Changing a nanobody against a hemerythrin-like protein

The target is a hemerythrin-like domain-containing protein from Bacillaceae.

Target sequence: MSGPSLRKKHAHHSIHDGIYTEARDLTNVLKELVREKKAENSNEVCDALIEHWETRTLAHAQSEEEGFFVEKLKDQPDLHDTIIKLKRDHQILELIVRSIKEKKESNGVTEEILPYFEALLVVFEIHNDEEEHSLFEME

Starting nanobody, numbered sequentially rather than by an antibody scheme: QLQLVESGGGLVQAGGSLRLSCTASGSTNVMGWFRQGPGKEREFVAVIIVSSGRTYYVDSVKGRFTISRDNAKNTLYLQMNSLKSEDTAVYYCAAQSAEDSSGRFYWGKGTRVTVSS

Predicted complex (target, then binder):
Amino acid sequence: MSGPSLRKKHAHHSIHDGIYTEARDLTNVLKELVREKKAENSNEVCDALIEHWETRTLAHAQSEEEGFFVEKLKDQPDLHDTIIKLKRDHQILELIVRSIKEKKESNGVTEEILPYFEALLVVFEIHNDEEEHSLFEME
Amino acid sequence: QLQLVESGGGLVQAGGSLRLSCTASGSTNVMGWFRQGPGKEREFVAVIIVSSGRTYYVDSVKGRFTISRDNAKNTLYLQMNSLKSEDTAVYYCAAQSAEDSSGRFYWGKGTRVTVSS
Repeated sequence: MSGPSLRKKHAHHSIHDGIYTEARDLTNVLKELVREKKAENSNEVCDALIEHWETRTLAHAQSEEEGFFVEKLKDQPDLHDTIIKLKRDHQILELIVRSIKEKKESNGVTEEILPYFEALLVVFEIHNDEEEHSLFEME
Repeated sequence: QLQLVESGGGLVQAGGSLRLSCTASGSTNVMGWFRQGPGKEREFVAVIIVSSGRTYYVDSVKGRFTISRDNAKNTLYLQMNSLKSEDTAVYYCAAQSAEDSSGRFYWGKGTRVTVSS
């Protein structure tokens, strides 16, 4: 694979790397703030993380479901089950974000919320690996 | 071990401005400013994500403080405008090392800012 196909994969990977890296770094900031101080001092970073996941990550996922996945399924119908699983991953990310927002509203920003942010990172990484290996033509 | 050196603190009249600087000895993933006022706990002021350039601020400084970074010099800045007496604090530079996977903060020794009326 070379030329346009390789550049498309690299651009897709680069978008995912940027999303993951920012989320990881902000999560580490939040973890430190929570461990040193109570939730009030952590609210701004927590809100930034929620915004990041809702605007940059889930919006990108929706763009994939409306464009790239539709296109790929037309070209390779045998990927139907794989695409369903990848769409389920997006739903899991949405559910975790919703759980985070509910916990923040109920209890504020405490150590209880941190595993949910860690889970987002893990699920996103697994999803990206599967997407790249299953949907892109690479050796 | 990542080293952080702050400078630029001082005495300033209310309504005035100061610019703080912090130079890091190595590559960083995150850089930011915290402050500790007299008799108060250390609080978050601002953070910048190195890879994206995105910034986040505590509400009390939005519109008055600007965090920025010079990649070539690995130097963090905090431009503080419209200073108020409540901004009086020791300001600490904080950063996460790109070479330390634990994600922990490294801290400078701080630079004192005193805002008088």

All structures and binding outcomes here are computed predictions, not measurements.

The first variant makes the change R54E, and predicted binding is weaker. The binder's R54 forms a salt bridge with target E22, despite lying near the like-charged target R56. With glutamate there, the model finds no reliable pose, plausibly because an attraction to E22 has become a repulsion. The starting design remains the incumbent, the best so far.

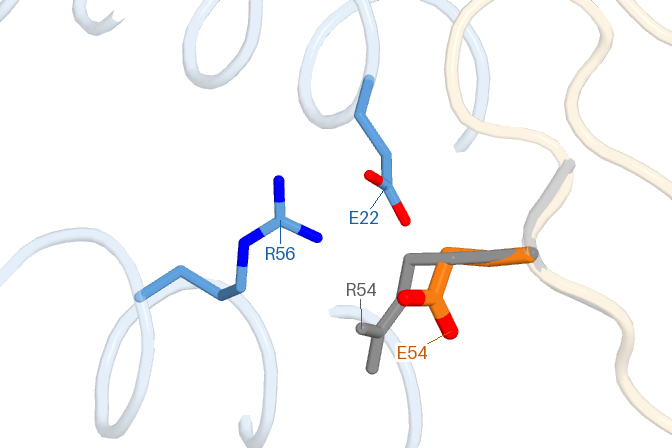
R54E overlaid on the earlier pose near target E22 and R56, with the old side chain gray, the new one orange and target residues blue. In every panel, a dashed line is a polar contact in that particular model; the discussion ignores those that don't recur across predictions.

With N29S+V30S+V47M, computed binding goes up. Binder N29 only grazes target R24 and D25, whereas S29 hydrogen-bonds to D25. Binder S30 keeps the valine's contact with D25 but loses target V29, and the longer M47 rests against both. Elsewhere, binder Q96 gains a hydrogen bond to the D25 backbone, while binder S52 loses its bond to target E22. Small hydroxyl side chains may suit the aspartate, but no single change can be credited. This variant becomes the incumbent.

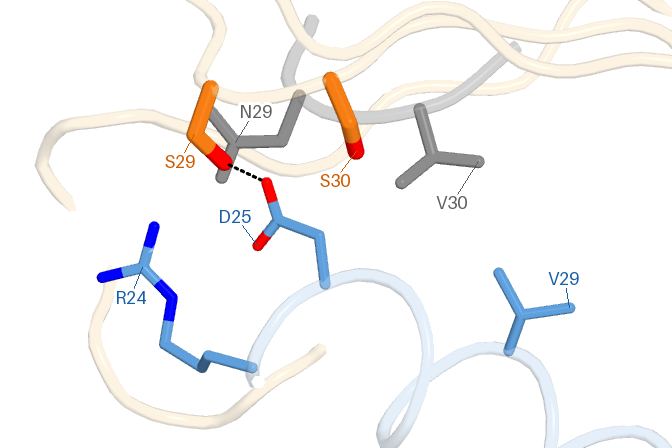
N29S and V30S beside target R24, D25 and V29.

M47K+R54E+Y56F is a far poorer predicted binder, with no dependable pose. It puts a charge where binder M47 meets the nonpolar target V29, repeats the charge reversal beside target E22, and removes the hydroxyl through which binder Y56 bonds to E22. Any of these could contribute, and none is kept.

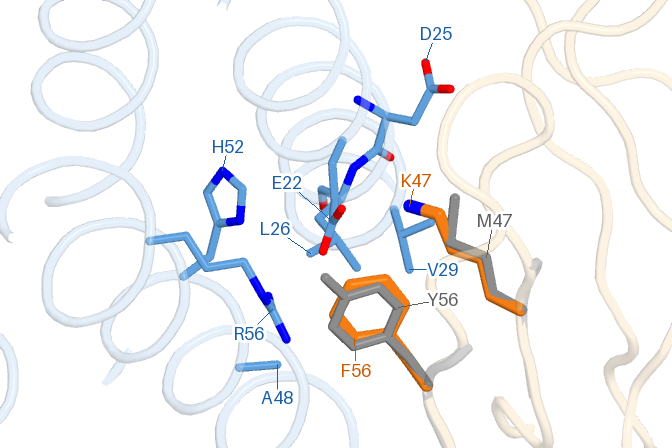
Y56F and M47K overlaid on the earlier pose, near target E22, L26, V29 and A48.

Y56K leaves predicted binding about the same. The lysine loses the tyrosine's contacts with target E22 but still lies against target L26 and A48, presumably through its hydrocarbon stem. The tyrosine's hydrogen bond therefore seems dispensable. The incumbent keeps Y56.

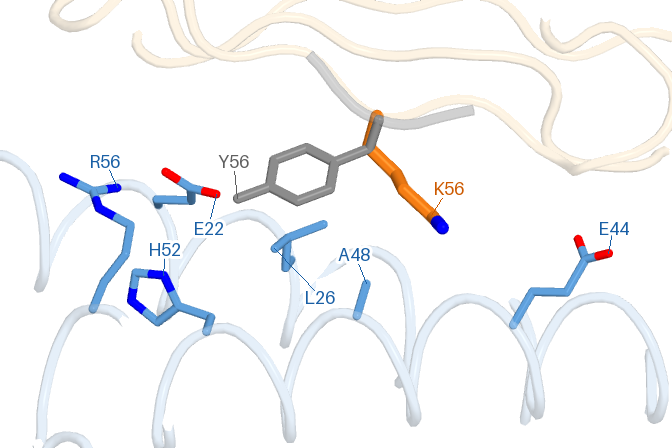
Y56K among target E22, L26, E44 and A48.

I49M is predicted to boost binding. Binder I49 touches only target E22, while methionine reaches E22, D25 and L26, suggesting that a flexible, unbranched chain fits better along this helix. The wider interface shifts too: binder S52 regains its bond to E22 and binder K62 forms a salt bridge with target E44, though binder F44 loses contact with target N41 and V45. M49 is carried forward.

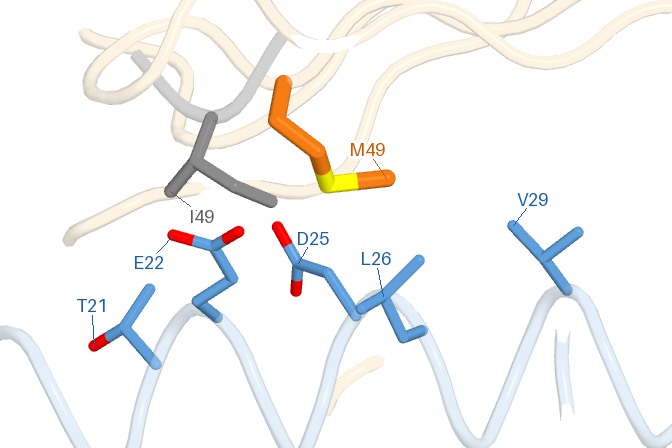
I49M beside target E22, D25 and L26.

M47V+R54H is more likely to bind, by the model. Back as valine, binder residue 47 still touches target V29, so methionine's length appears unnecessary. In the incumbent, binder R54 has no salt bridge and merely sits near the positive target R56; H54 instead hydrogen-bonds to target E22. Trading repulsion for a hydrogen bond may explain the gain, although neither change is tested alone. Both enter the incumbent.

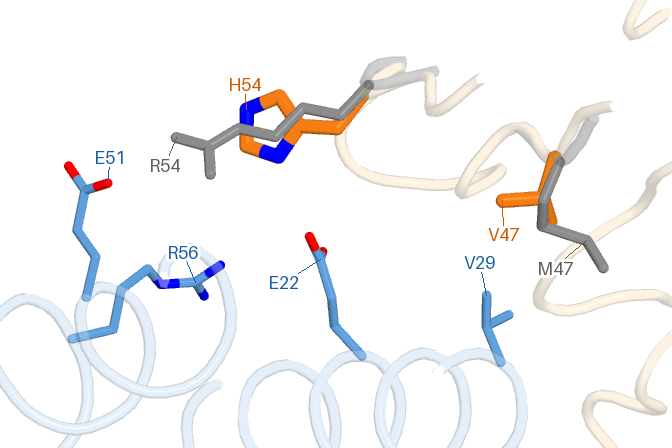
R54H and M47V with target E22, V29 and R56.

Computed binding goes down with S52E. The binder's serine hydrogen-bonds to target E22, whereas glutamate presses a negative charge against it. A new salt bridge to target R56 apparently cannot compensate, and S52 stays.

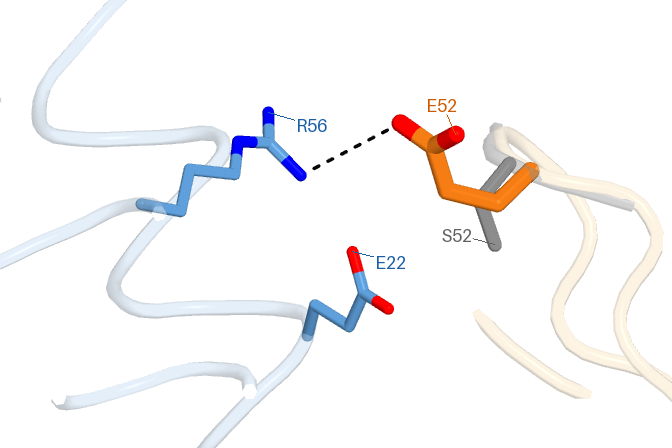
S52E with target E22 and R56.

S30F+D100E+S102D is predicted to diminish binding greatly, and the model cannot place it with confidence. In the incumbent, S30 hydrogen-bonds to target D25, D100 makes a backbone hydrogen bond with target R24, and S102 hardly meets the target. A bulky ring beside D25 is a plausible cause, but it is not isolated. The variant is dropped.

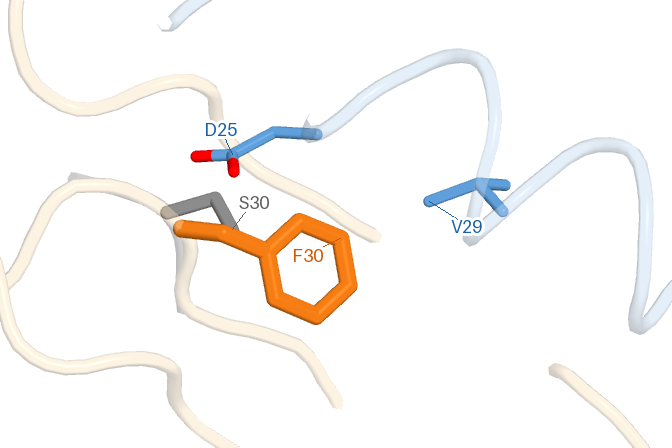
S30F overlaid on the earlier pose, near target D25 and V29.

For Q96R+D100Y+F105S, predicted binding is essentially unchanged. Like the glutamine, binder R96 hydrogen-bonds to target N28; it exchanges the bond to target D25's backbone for a salt bridge with D25, but approaches the positive target R24. Binder Y100 gives up the backbone bond with R24, lies against target D17, Y20 and E125, and bonds to target N128. Binder S105 loses the phenylalanine's contact with N28. Gains and losses may cancel, and the incumbent stands.

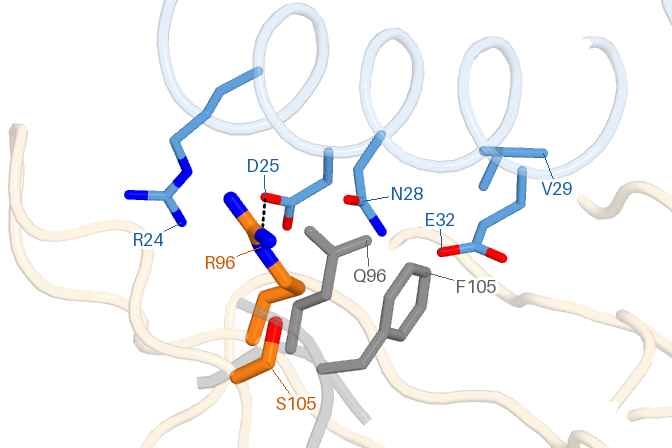
Q96R and F105S near target R24, D25 and N28.

Predicted binding is much weaker with S30P+S52R+F105Y. The changes remove the serine hydroxyls that serve target D25 and E22, and add a hydroxyl to the ring touching target N28. Proline may also distort the binder's loop, but without a trustworthy pose the cause stays uncertain. Nothing is carried forward.

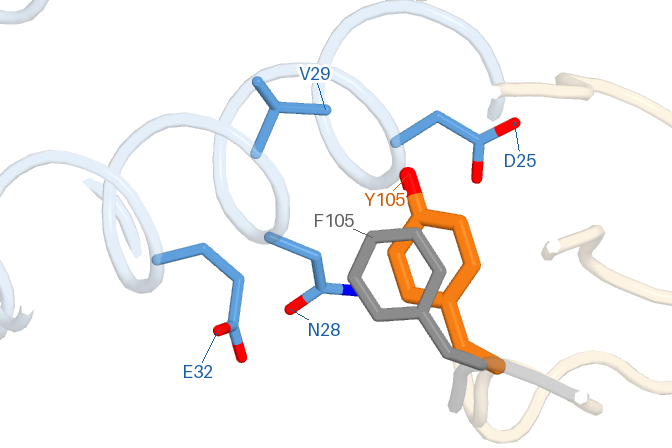
F105Y overlaid on the earlier pose, near target N28, V29 and E32.

S29N+H54R+Q96N is far less likely to bind, by the model, and has no settled pose. Each replaced binder residue makes hydrogen bonds: S29 to target R24 and D25, H54 to target E22, and Q96 to target D25 and N28. The starting design does adopt a pose with N29 and R54, so the trouble may lie in the combination or in the shorter reach of N96. The incumbent is unchanged.

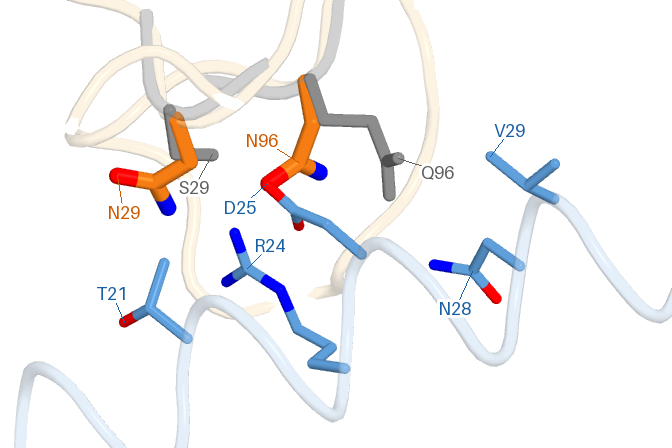
Q96N and S29N overlaid on the earlier pose, near target R24, D25 and N28.

With S30K+S101E+S102Q, computed binding falls steeply and no reliable pose emerges. Lysine might seem a natural partner for target D25, but it may be too long to take the place of binder S30. Binder S101 bonds with target R24 through backbone and S102 only brushes the target, so their contacts explain little. All three serines stay.

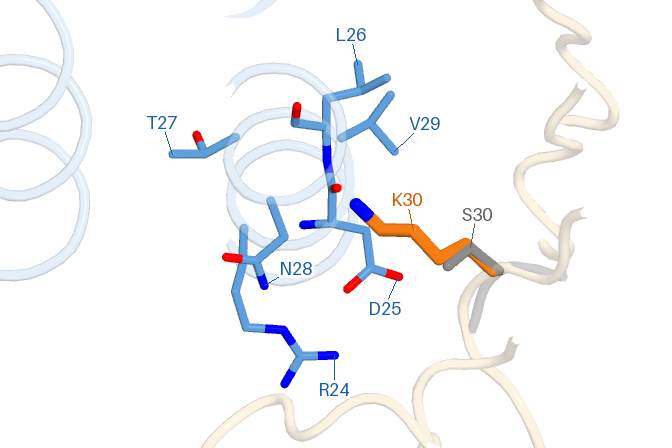
S30K overlaid on the earlier pose, along target R24 to V29.

S29N+H54Y+S101N makes a much poorer predicted binder, whose placement is uncertain. Larger side chains replace binder S29, H54 and S101, which between them hydrogen-bond to target E22, R24 and D25. Disruption of that network is a reasonable guess, though each change's share is unknown. The incumbent holds.

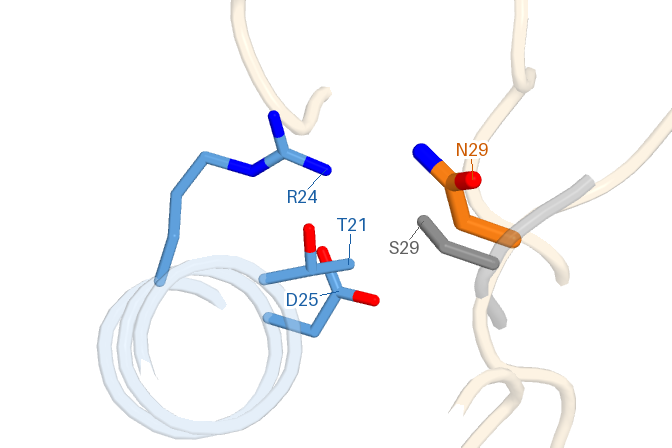
S29N beside target T21, R24 and D25.

Q96M has little effect on computed binding. Methionine lies against target D25 and N28 without the glutamine's hydrogen bonds, and binder H54 also loses its bond to target E22. Filling the space at binder position 96 may thus matter more than bonding there. Q96 is retained.

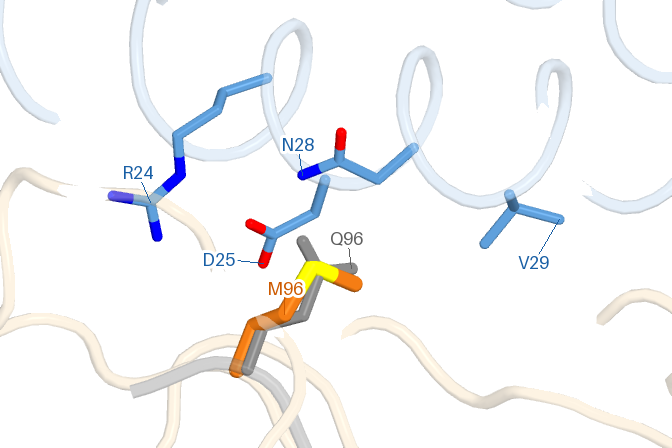
Q96M beside target D25 and N28.

S29D+Q96R is predicted to diminish binding severely, leaving no credible pose. Binder S29 bonds to target R24 and D25, and aspartate would set a negative charge next to D25. Because R96 replaces the glutamine beside target D25 and N28 in an earlier, neutral combination, S29D is the likelier cause, although the backgrounds differ. Neither change is kept.

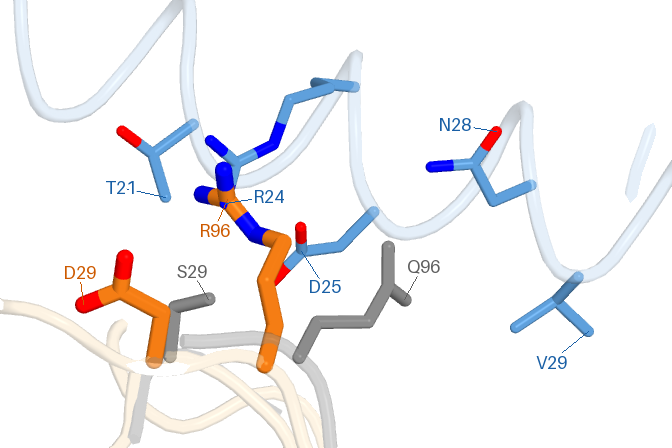
Q96R and S29D overlaid on the earlier pose, near target R24, D25 and N28.

For H54K+Y56D+Q96R, predicted binding is far weaker, and the model cannot settle on a pose. Binder Y56 covers the nonpolar target L26, V45 and A48, a patch probably ill suited to a short, charged aspartate. Replacing binder H54 and Q96, with their bonds to target E22, D25 and N28, may add to the loss. The incumbent stays.

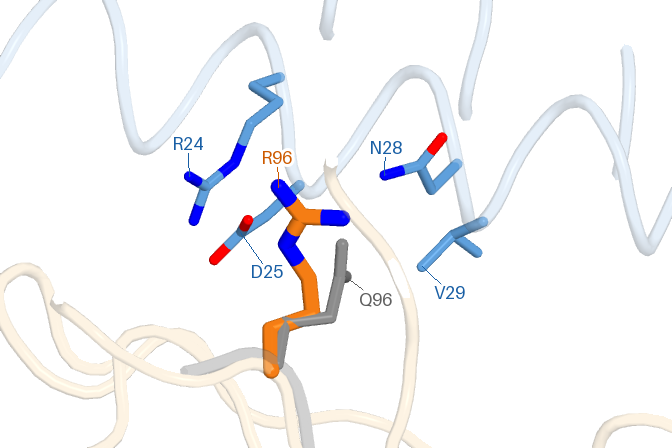
Q96R overlaid on the earlier pose, near target R24, D25 and N28.

The best design overall is the incumbent produced by M47V+R54H. It differs from the start by N29S+V30S+I49M+R54H, with position 47 back at valine. It is a far better predicted binder than the start, and its interface is modelled with confidence.

Final sequence: QLQLVESGGGLVQAGGSLRLSCTASGSTSSMGWFRQGPGKEREFVAVIMVSSGHTYYVDSVKGRFTISRDNAKNTLYLQMNSLKSEDTAVYYCAAQSAEDSSGRFYWGKGTRVTVSS

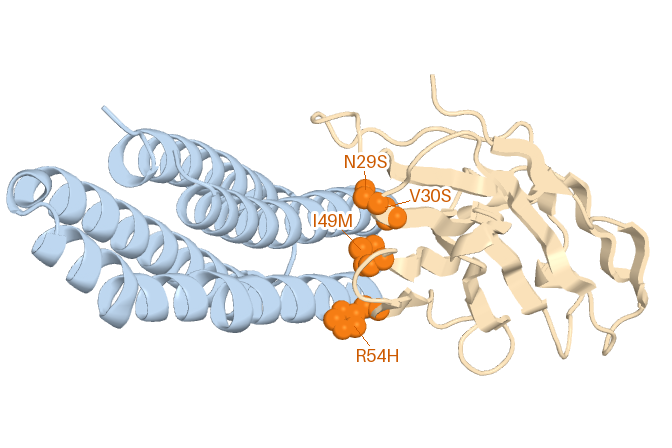
The whole final complex, with the target pale blue, the binder pale orange and side chains that differ from the start as orange spheres.

Against this target, the predictions favor compact, largely uncharged hydrogen-bonding groups along the helix bearing E22, R24 and D25: serines at binder positions 29, 30 and 52, and histidine at 54. They also favor methionine at binder 49 reaching target L26, the only improvement traced to a single change. Binder F44 and V47 cover target V29, and binder 56 appears to need enough hydrocarbon to meet target L26 and A48, which tyrosine or lysine supplies. At binder 96, a fairly long side chain such as glutamine or methionine suits target D25 and N28. Backbone hydrogen bonds between the following binder loop and target R24 and N28, and salt bridges to target R35, K38 and E44, support the modelled interface.

The predictions disfavor acidic residues at binder 52 and 54, beside target E22. Less certainly, since the evidence comes from combined changes, they also disfavor aspartate at binder 29 or 56, lysine at 47, asparagine at 29 or 96, and bulky residues or proline at 30.